A phenylalanine, the second of two adjacent ones on a β-strand, marks this site on the MD-2-related lipid-recognition domain-containing protein from Pentatominae stink bugs.

Target sequence: MERRNAPVFLSAILTIFICSSEAQLGKVDIGLKEILRCEDSGTEDITFSTTRLTRVSRTTVNYFTNFTLKVPLDDNLSAVSDLQAWGNGGWRPGFFTLDTPHLCIGCKELNPIWFHEIIKNTGHDDCPIPPGSYQVTAYNISLAEFNIPMFNYGKYKMINQIYKDGVMVGCIGMVLEATPKRKKLSKKRP

Starting minibinder, 65 residues: MTKKEQYLEALEELRKEVKKSSSIRISENSYKNLAEVIKNNPDDPENSKDFIEFMLRLVERMLKK

Every structure and binding verdict here came from computation, not experiment.

In the starting model, the binder's Arg25 and Ser27 formed backbone hydrogen bonds with the target's strand at Asp99 and Thr97. The binder's Ile26, Ser30 and Leu34 gathered around the target's Phe96. Each variant carried one or two swaps in the binder and was compared with the parent, the best design up to that point.

## Variant 1: I26N/V37Y

I26N/V37Y came out far behind in the prediction. The parent's loop residue Ile26 lay against the target's Phe96 and Leu98, and Val37 in helix 2 met the target's Phe95. The variant could not be placed reliably. A polar amide may have suited the hydrophobic patch poorly, or tyrosine may have been too large.

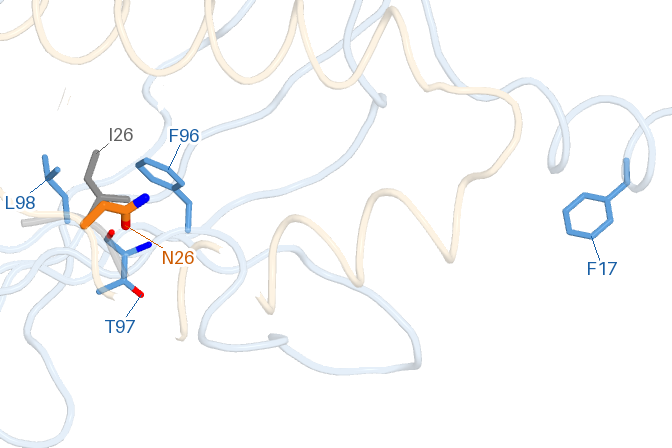
I26N near the target's Phe96 and Leu98, with the old side chain gray, the new one orange and target residues blue. Each close-up shows one of several predicted models, with close polar atoms joined by dashes; the text goes by what most predictions agree on, which may be fewer bonds.

## Variant 2: S30M/N47F

S30M/N47F was expected to reduce affinity sharply. Ser30 in helix 2 had touched the target's Phe96 and hydrogen-bonded to its Thr97 backbone, while Asn47 in helix 3 grazed the target's Lys27 and Phe151. No dependable pose emerged. Losing the small hydroxyl side chain was a plausible cause, though neither swap was tested alone.

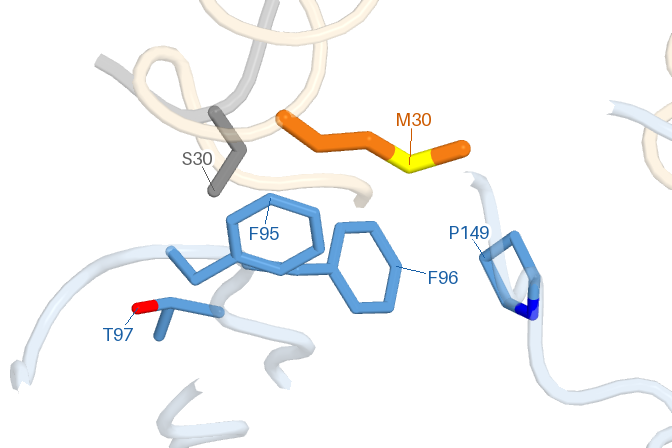
S30M beside the target's Phe95, Phe96 and Thr97.

## Variant 3: D44H

D44H was far inferior by the score. The binder's loop residue Asp44 had no lasting contact with the target, yet histidine there left the pose uncertain. The contacts did not explain this.

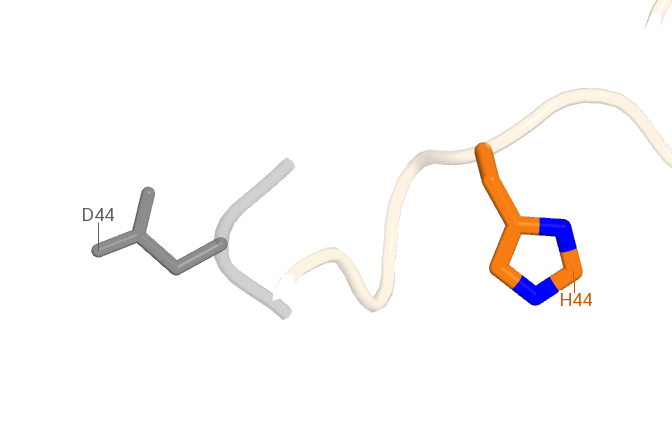
D44H laid onto the parent's pose, with no target residue close enough to draw.

## Variant 4: K65R

K65R came out about level in the prediction and was not kept. The binder's terminal lysine had rested against the target's Glu109, and arginine added a salt bridge to that contact. The pose shifted, bringing the binder's Arg61 against Glu109 too, with a hydrogen bond to its backbone. Such polar contacts may only have repaid the cost of displacing water.

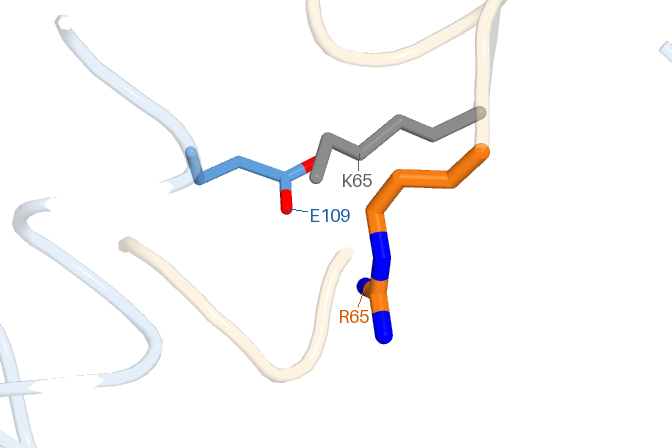
K65R beside the target's Glu109, with the parent laid onto the new pose.

## Variant 5: V37F

V37F was expected to be a much weaker binder. Valine in helix 2 had sat against the target's Phe95, and the aromatic replacement gave no trustworthy pose. This suggested limited room, consistent with the earlier variant carrying tyrosine here.

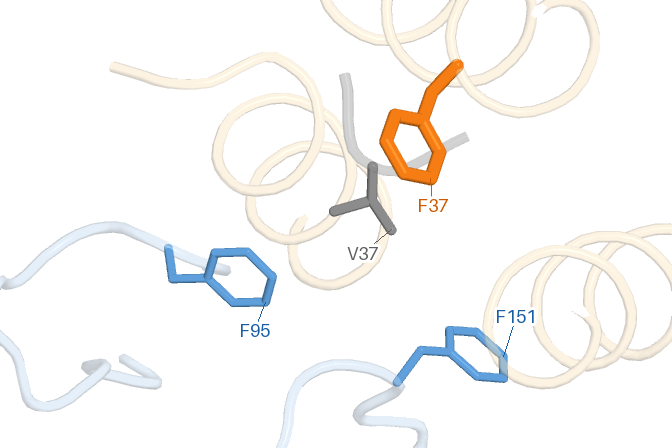
V37F laid onto the parent's pose, near the target's Phe95 and Phe151.

## Variant 6: F54G/R57L

F54G/R57L was expected to hurt. Neither helix 3 residue had engaged the target steadily, so contacts did not account for the variant's uncertain placement. Glycine, being flexible, may have destabilized the helix.

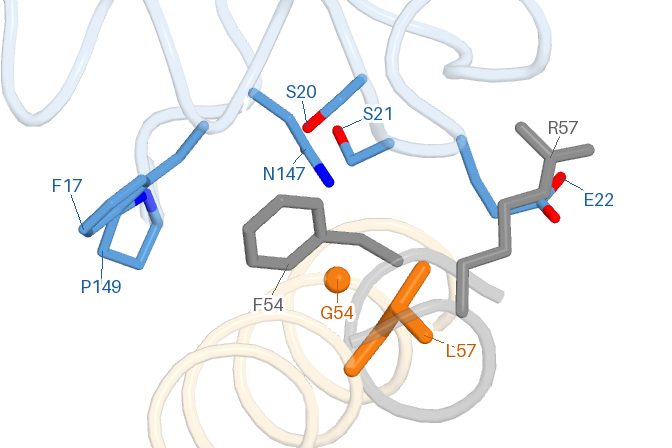
F54G/R57L near the target's Phe17, Asn147 and Pro149.

## Variant 7: R25K/K65Q

R25K/K65Q came out behind in the prediction. The binder's loop residue Arg25 had paired with the backbone of the target's Asp99 and leaned on Pro101, while its Lys65 met the target's Glu109. The variant's pose was unresolved, and either the lost guanidinium group or the lost charge near glutamate could have mattered.

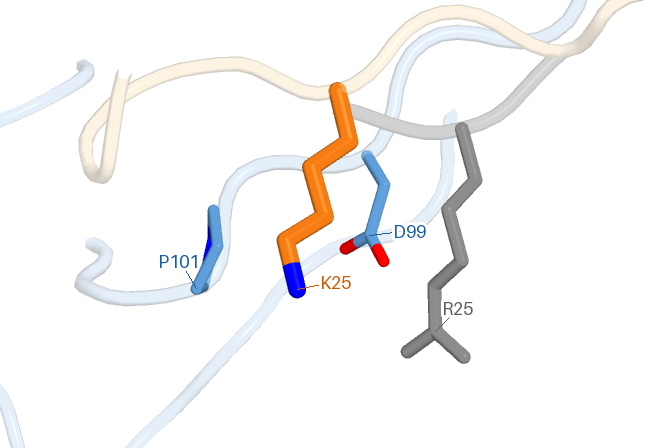
R25K beside the target's Asp99 and Pro101.

## Variant 8: N29H

N29H was inferior by the score. Asn29 in helix 2 had only brushed the target's Gly94, and the variant found no convincing placement. A ring may have fitted less easily than an amide, but so faint a contact explained little.

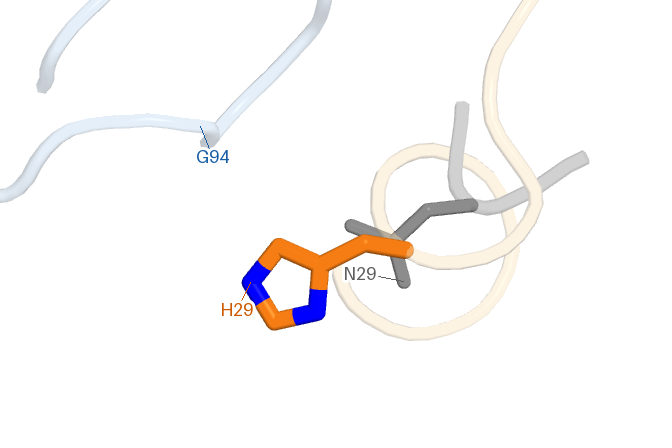
N29H next to the target's Gly94.

## Variant 9: D43E

D43E was expected to enhance affinity greatly, and it became the parent. The binder's loop residue Asp43 had no steady partner, whereas glutamate, one methylene longer, just reached the target's Tyr153. The pose shifted: the binder's Asn29 gained a hydrogen bond to the target's Gly94 backbone, and its Leu34 met the target's Phe151, while its Glu46 lost packing against the target's Lys27. The gain probably owed more to this reseating than to glutamate's light touch.

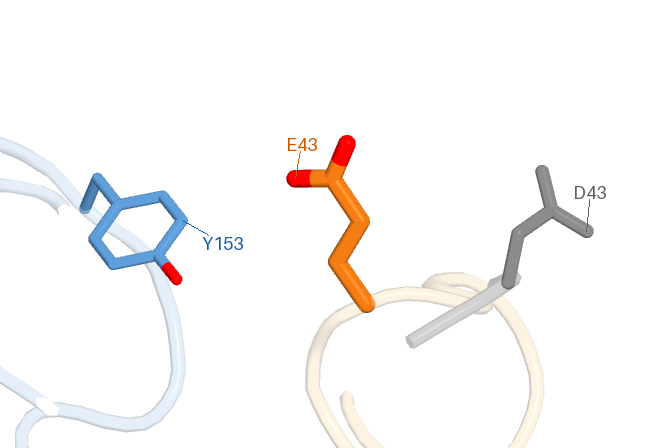
D43E near the target's Tyr153, with the previous binder laid onto the new pose.

## Variant 10: V37T/E53Y

V37T/E53Y fell far behind the new parent in the prediction. The binder's Val37 had nestled among the target's Phe95, Phe151 and Asn152, but threonine kept only Phe151. Position 53 in helix 3 had no stable contact before or after. Trading a methyl for a hydroxyl beside aromatic rings seemed the likelier cause, although it was not isolated.

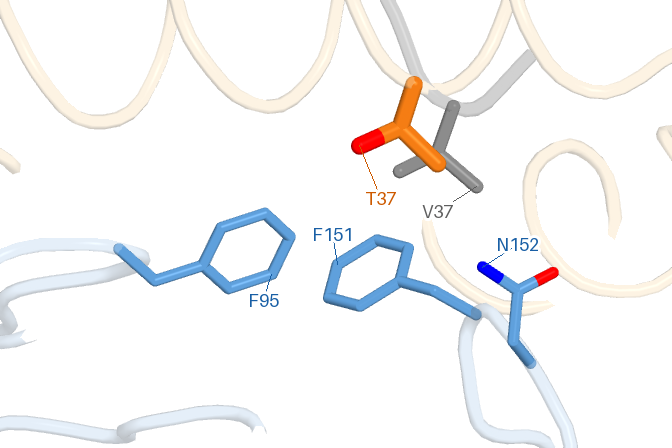
V37T among the target's Phe95, Phe151 and Asn152.

## Variant 11: D44W/L58H

D44W/L58H was expected to hurt badly. Leu58 in helix 3 had made hydrophobic contact with the target's Leu110, while the binder's Asp44 still lacked a steady partner. The variant had no reliable pose. Polar histidine may have matched Leu110 poorly, but replacing Asp44 had already been costly on its own.

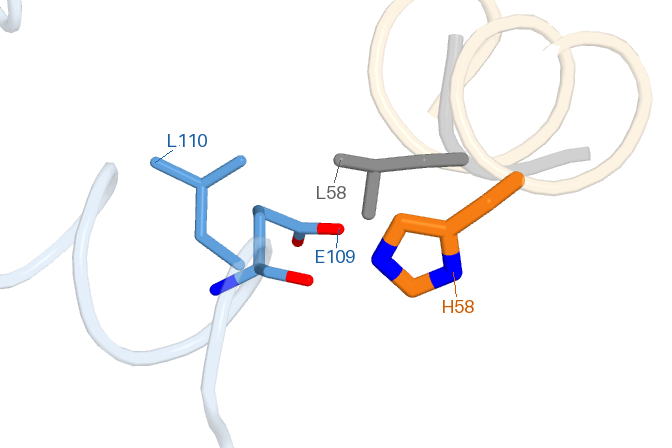
L58H laid onto the parent's pose, near the target's Glu109 and Leu110.

## Variant 12: S23N/K49L

By the score, S23N/K49L was far inferior. The binder's loop residue Ser23 had skimmed the target's Thr100, Pro101, Ile105 and Gly106, and Lys49 in helix 3 made no persistent contact. These sparse contacts did not explain why the pose became uncertain.

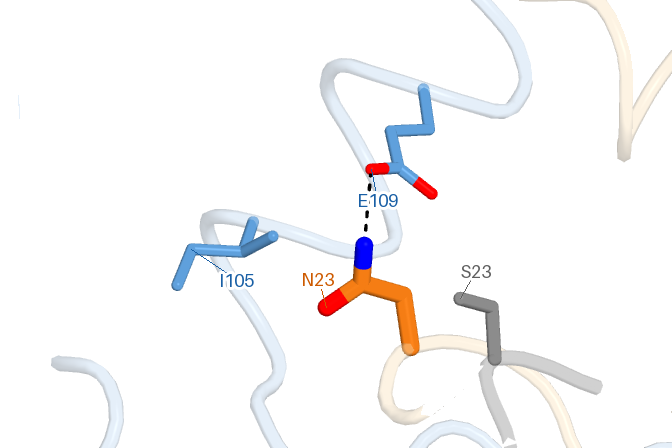
S23N near the target's Ile105 and Glu109.

## Variant 13: E43K/K65I

E43K/K65I was expected to be a far weaker binder. The first swap reversed a charge beside the target's Tyr153, and the second removed a lysine that now formed a salt bridge with the target's Glu109. Either could have contributed, and no credible pose was available to separate them.

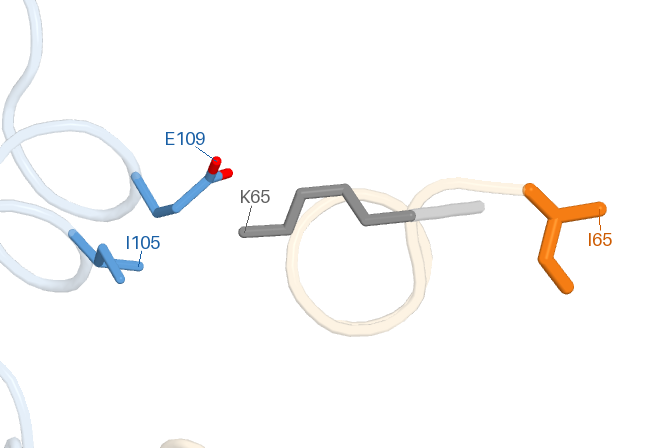
K65I laid onto the parent's pose, near the target's Ile105 and Glu109.

## Variant 14: R25K

R25K, this time alone, was expected to reduce affinity greatly. In this parent, Arg25 formed both a backbone hydrogen bond and a salt bridge with the target's Asp99, and lay against Pro101. Lysine preserved the charge, yet the binder could not be positioned with confidence. Arginine's reach and flat guanidinium group probably mattered.

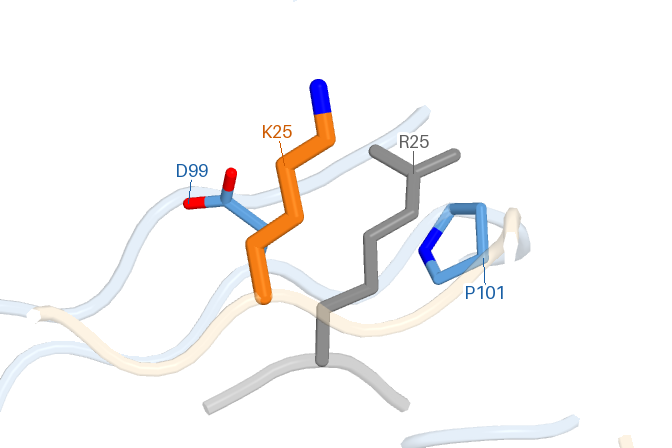
R25K with the target's Asp99 and Pro101.

## Variant 15: F54K/L58I

F54K/L58I came out far ahead in the prediction, and both helix 3 swaps joined D43E in the parent. Phe54 had scarcely reached the target's Phe17, whereas lysine lay against the target's Gln24 and Asn147, polar neighbors that plausibly suited it. Ile58 preserved the hydrophobic contact with the target's Leu110. Elsewhere, the binder's Glu43 and Asp44 settled against the target's Tyr153, and the Glu43 backbone hydrogen-bonded to the target's Asn152. Neither swap could be credited alone.

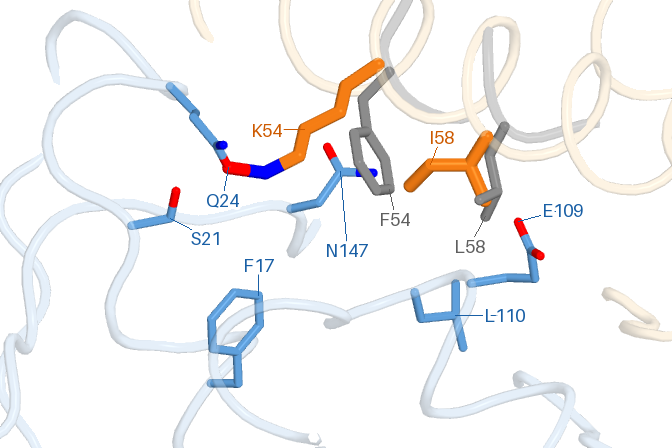
F54K/L58I with the target's Phe17, Gln24, Leu110 and Asn147.

## Variant 16: S23D

S23D was roughly equal by the score, so the parent stayed. Where serine had made only glancing contacts, aspartate hydrogen-bonded to the target's His102 and rested against Ile105. The binder's Lys54 also gained a hydrogen bond to the target's Glu145 backbone. However, the binder's Ile24 and Met62 lost their packing against the target's Leu110, perhaps cancelling those gains.

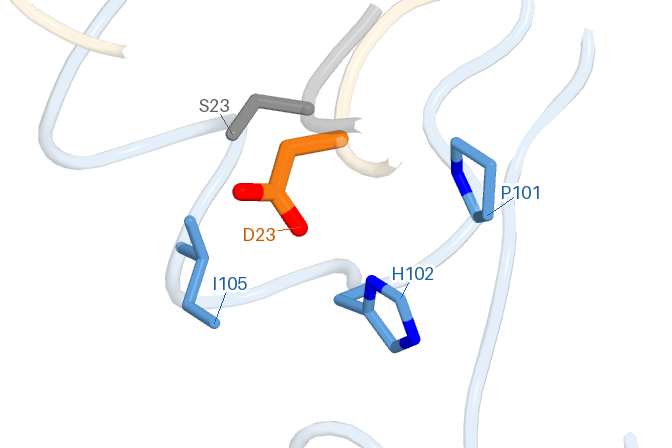
S23D beside the target's Pro101, His102 and Ile105.

## Variant 17: L34M

L34M was expected to be a weaker binder. Leu34 in helix 2 had contacted the target's Phe95, Phe96, Pro149 and Phe151, and methionine let go of Phe95. The binder's Asp50 gained a salt bridge to the target's Lys27, but its Glu43, Asp44 and Met62 each lost an interaction. Branched leucine seemed to fill this aromatic cluster better than flexible methionine.

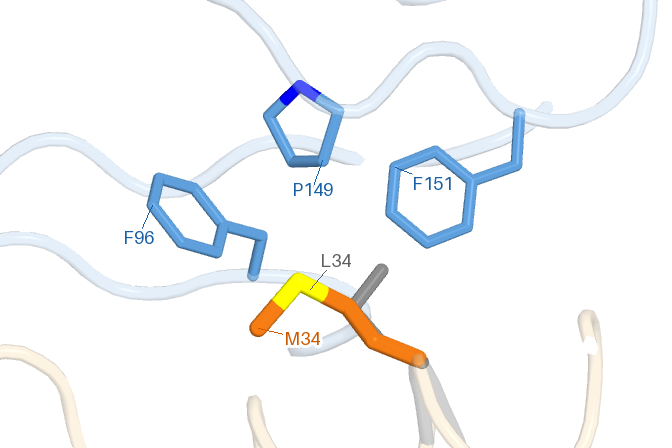
L34M near the target's Phe96, Pro149 and Phe151, with the parent laid onto the new pose.

## The best design and its lessons

The best design was variant 15, which carried D43E/F54K/L58I and was expected to be a much stronger binder than the start, with a confidently modelled interface.

Final sequence: MTKKEQYLEALEELRKEVKKSSSIRISENSYKNLAEVIKNNPEDPENSKDFIEKMLRIVERMLKK

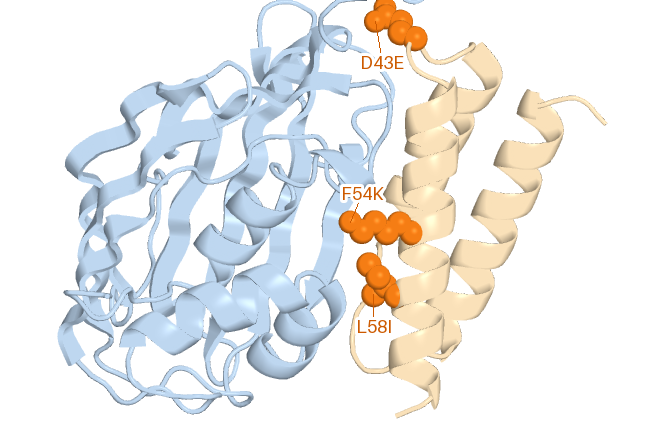
The final complex, with the target pale blue, the binder pale orange and the side chains of D43E/F54K/L58I as orange spheres.

The predictions favored branched hydrophobic side chains against the target's Phe95, Phe96, Leu98 and Phe151, supplied by the binder's Ile24, Ile26, Leu34 and Val37. Alongside, they favored backbone pairing with the target's Thr97 and Asp99, with arginine at binder position 25 and probably a small hydrogen-bonding residue at 30.

At binder position 43 they preferred glutamate to aspartate, with Asp44 retained, in a loop that finally lay along the target's Phe151 to Tyr153. In helix 3, where Phe51 met the target's Phe96 and Phe151, they favored the combination of lysine at 54, beside the target's polar amides, and isoleucine at 58, against its Leu110. Extra polar bonds from positions 23 and 65 brought no net gain.

Single swaps argued against an aromatic ring at binder position 37, methionine at 34, lysine at 25, and histidine at 29 or 44. Paired swaps argued, less firmly, against polar side chains at 26, 37 and 58, and against glycine within helix 3.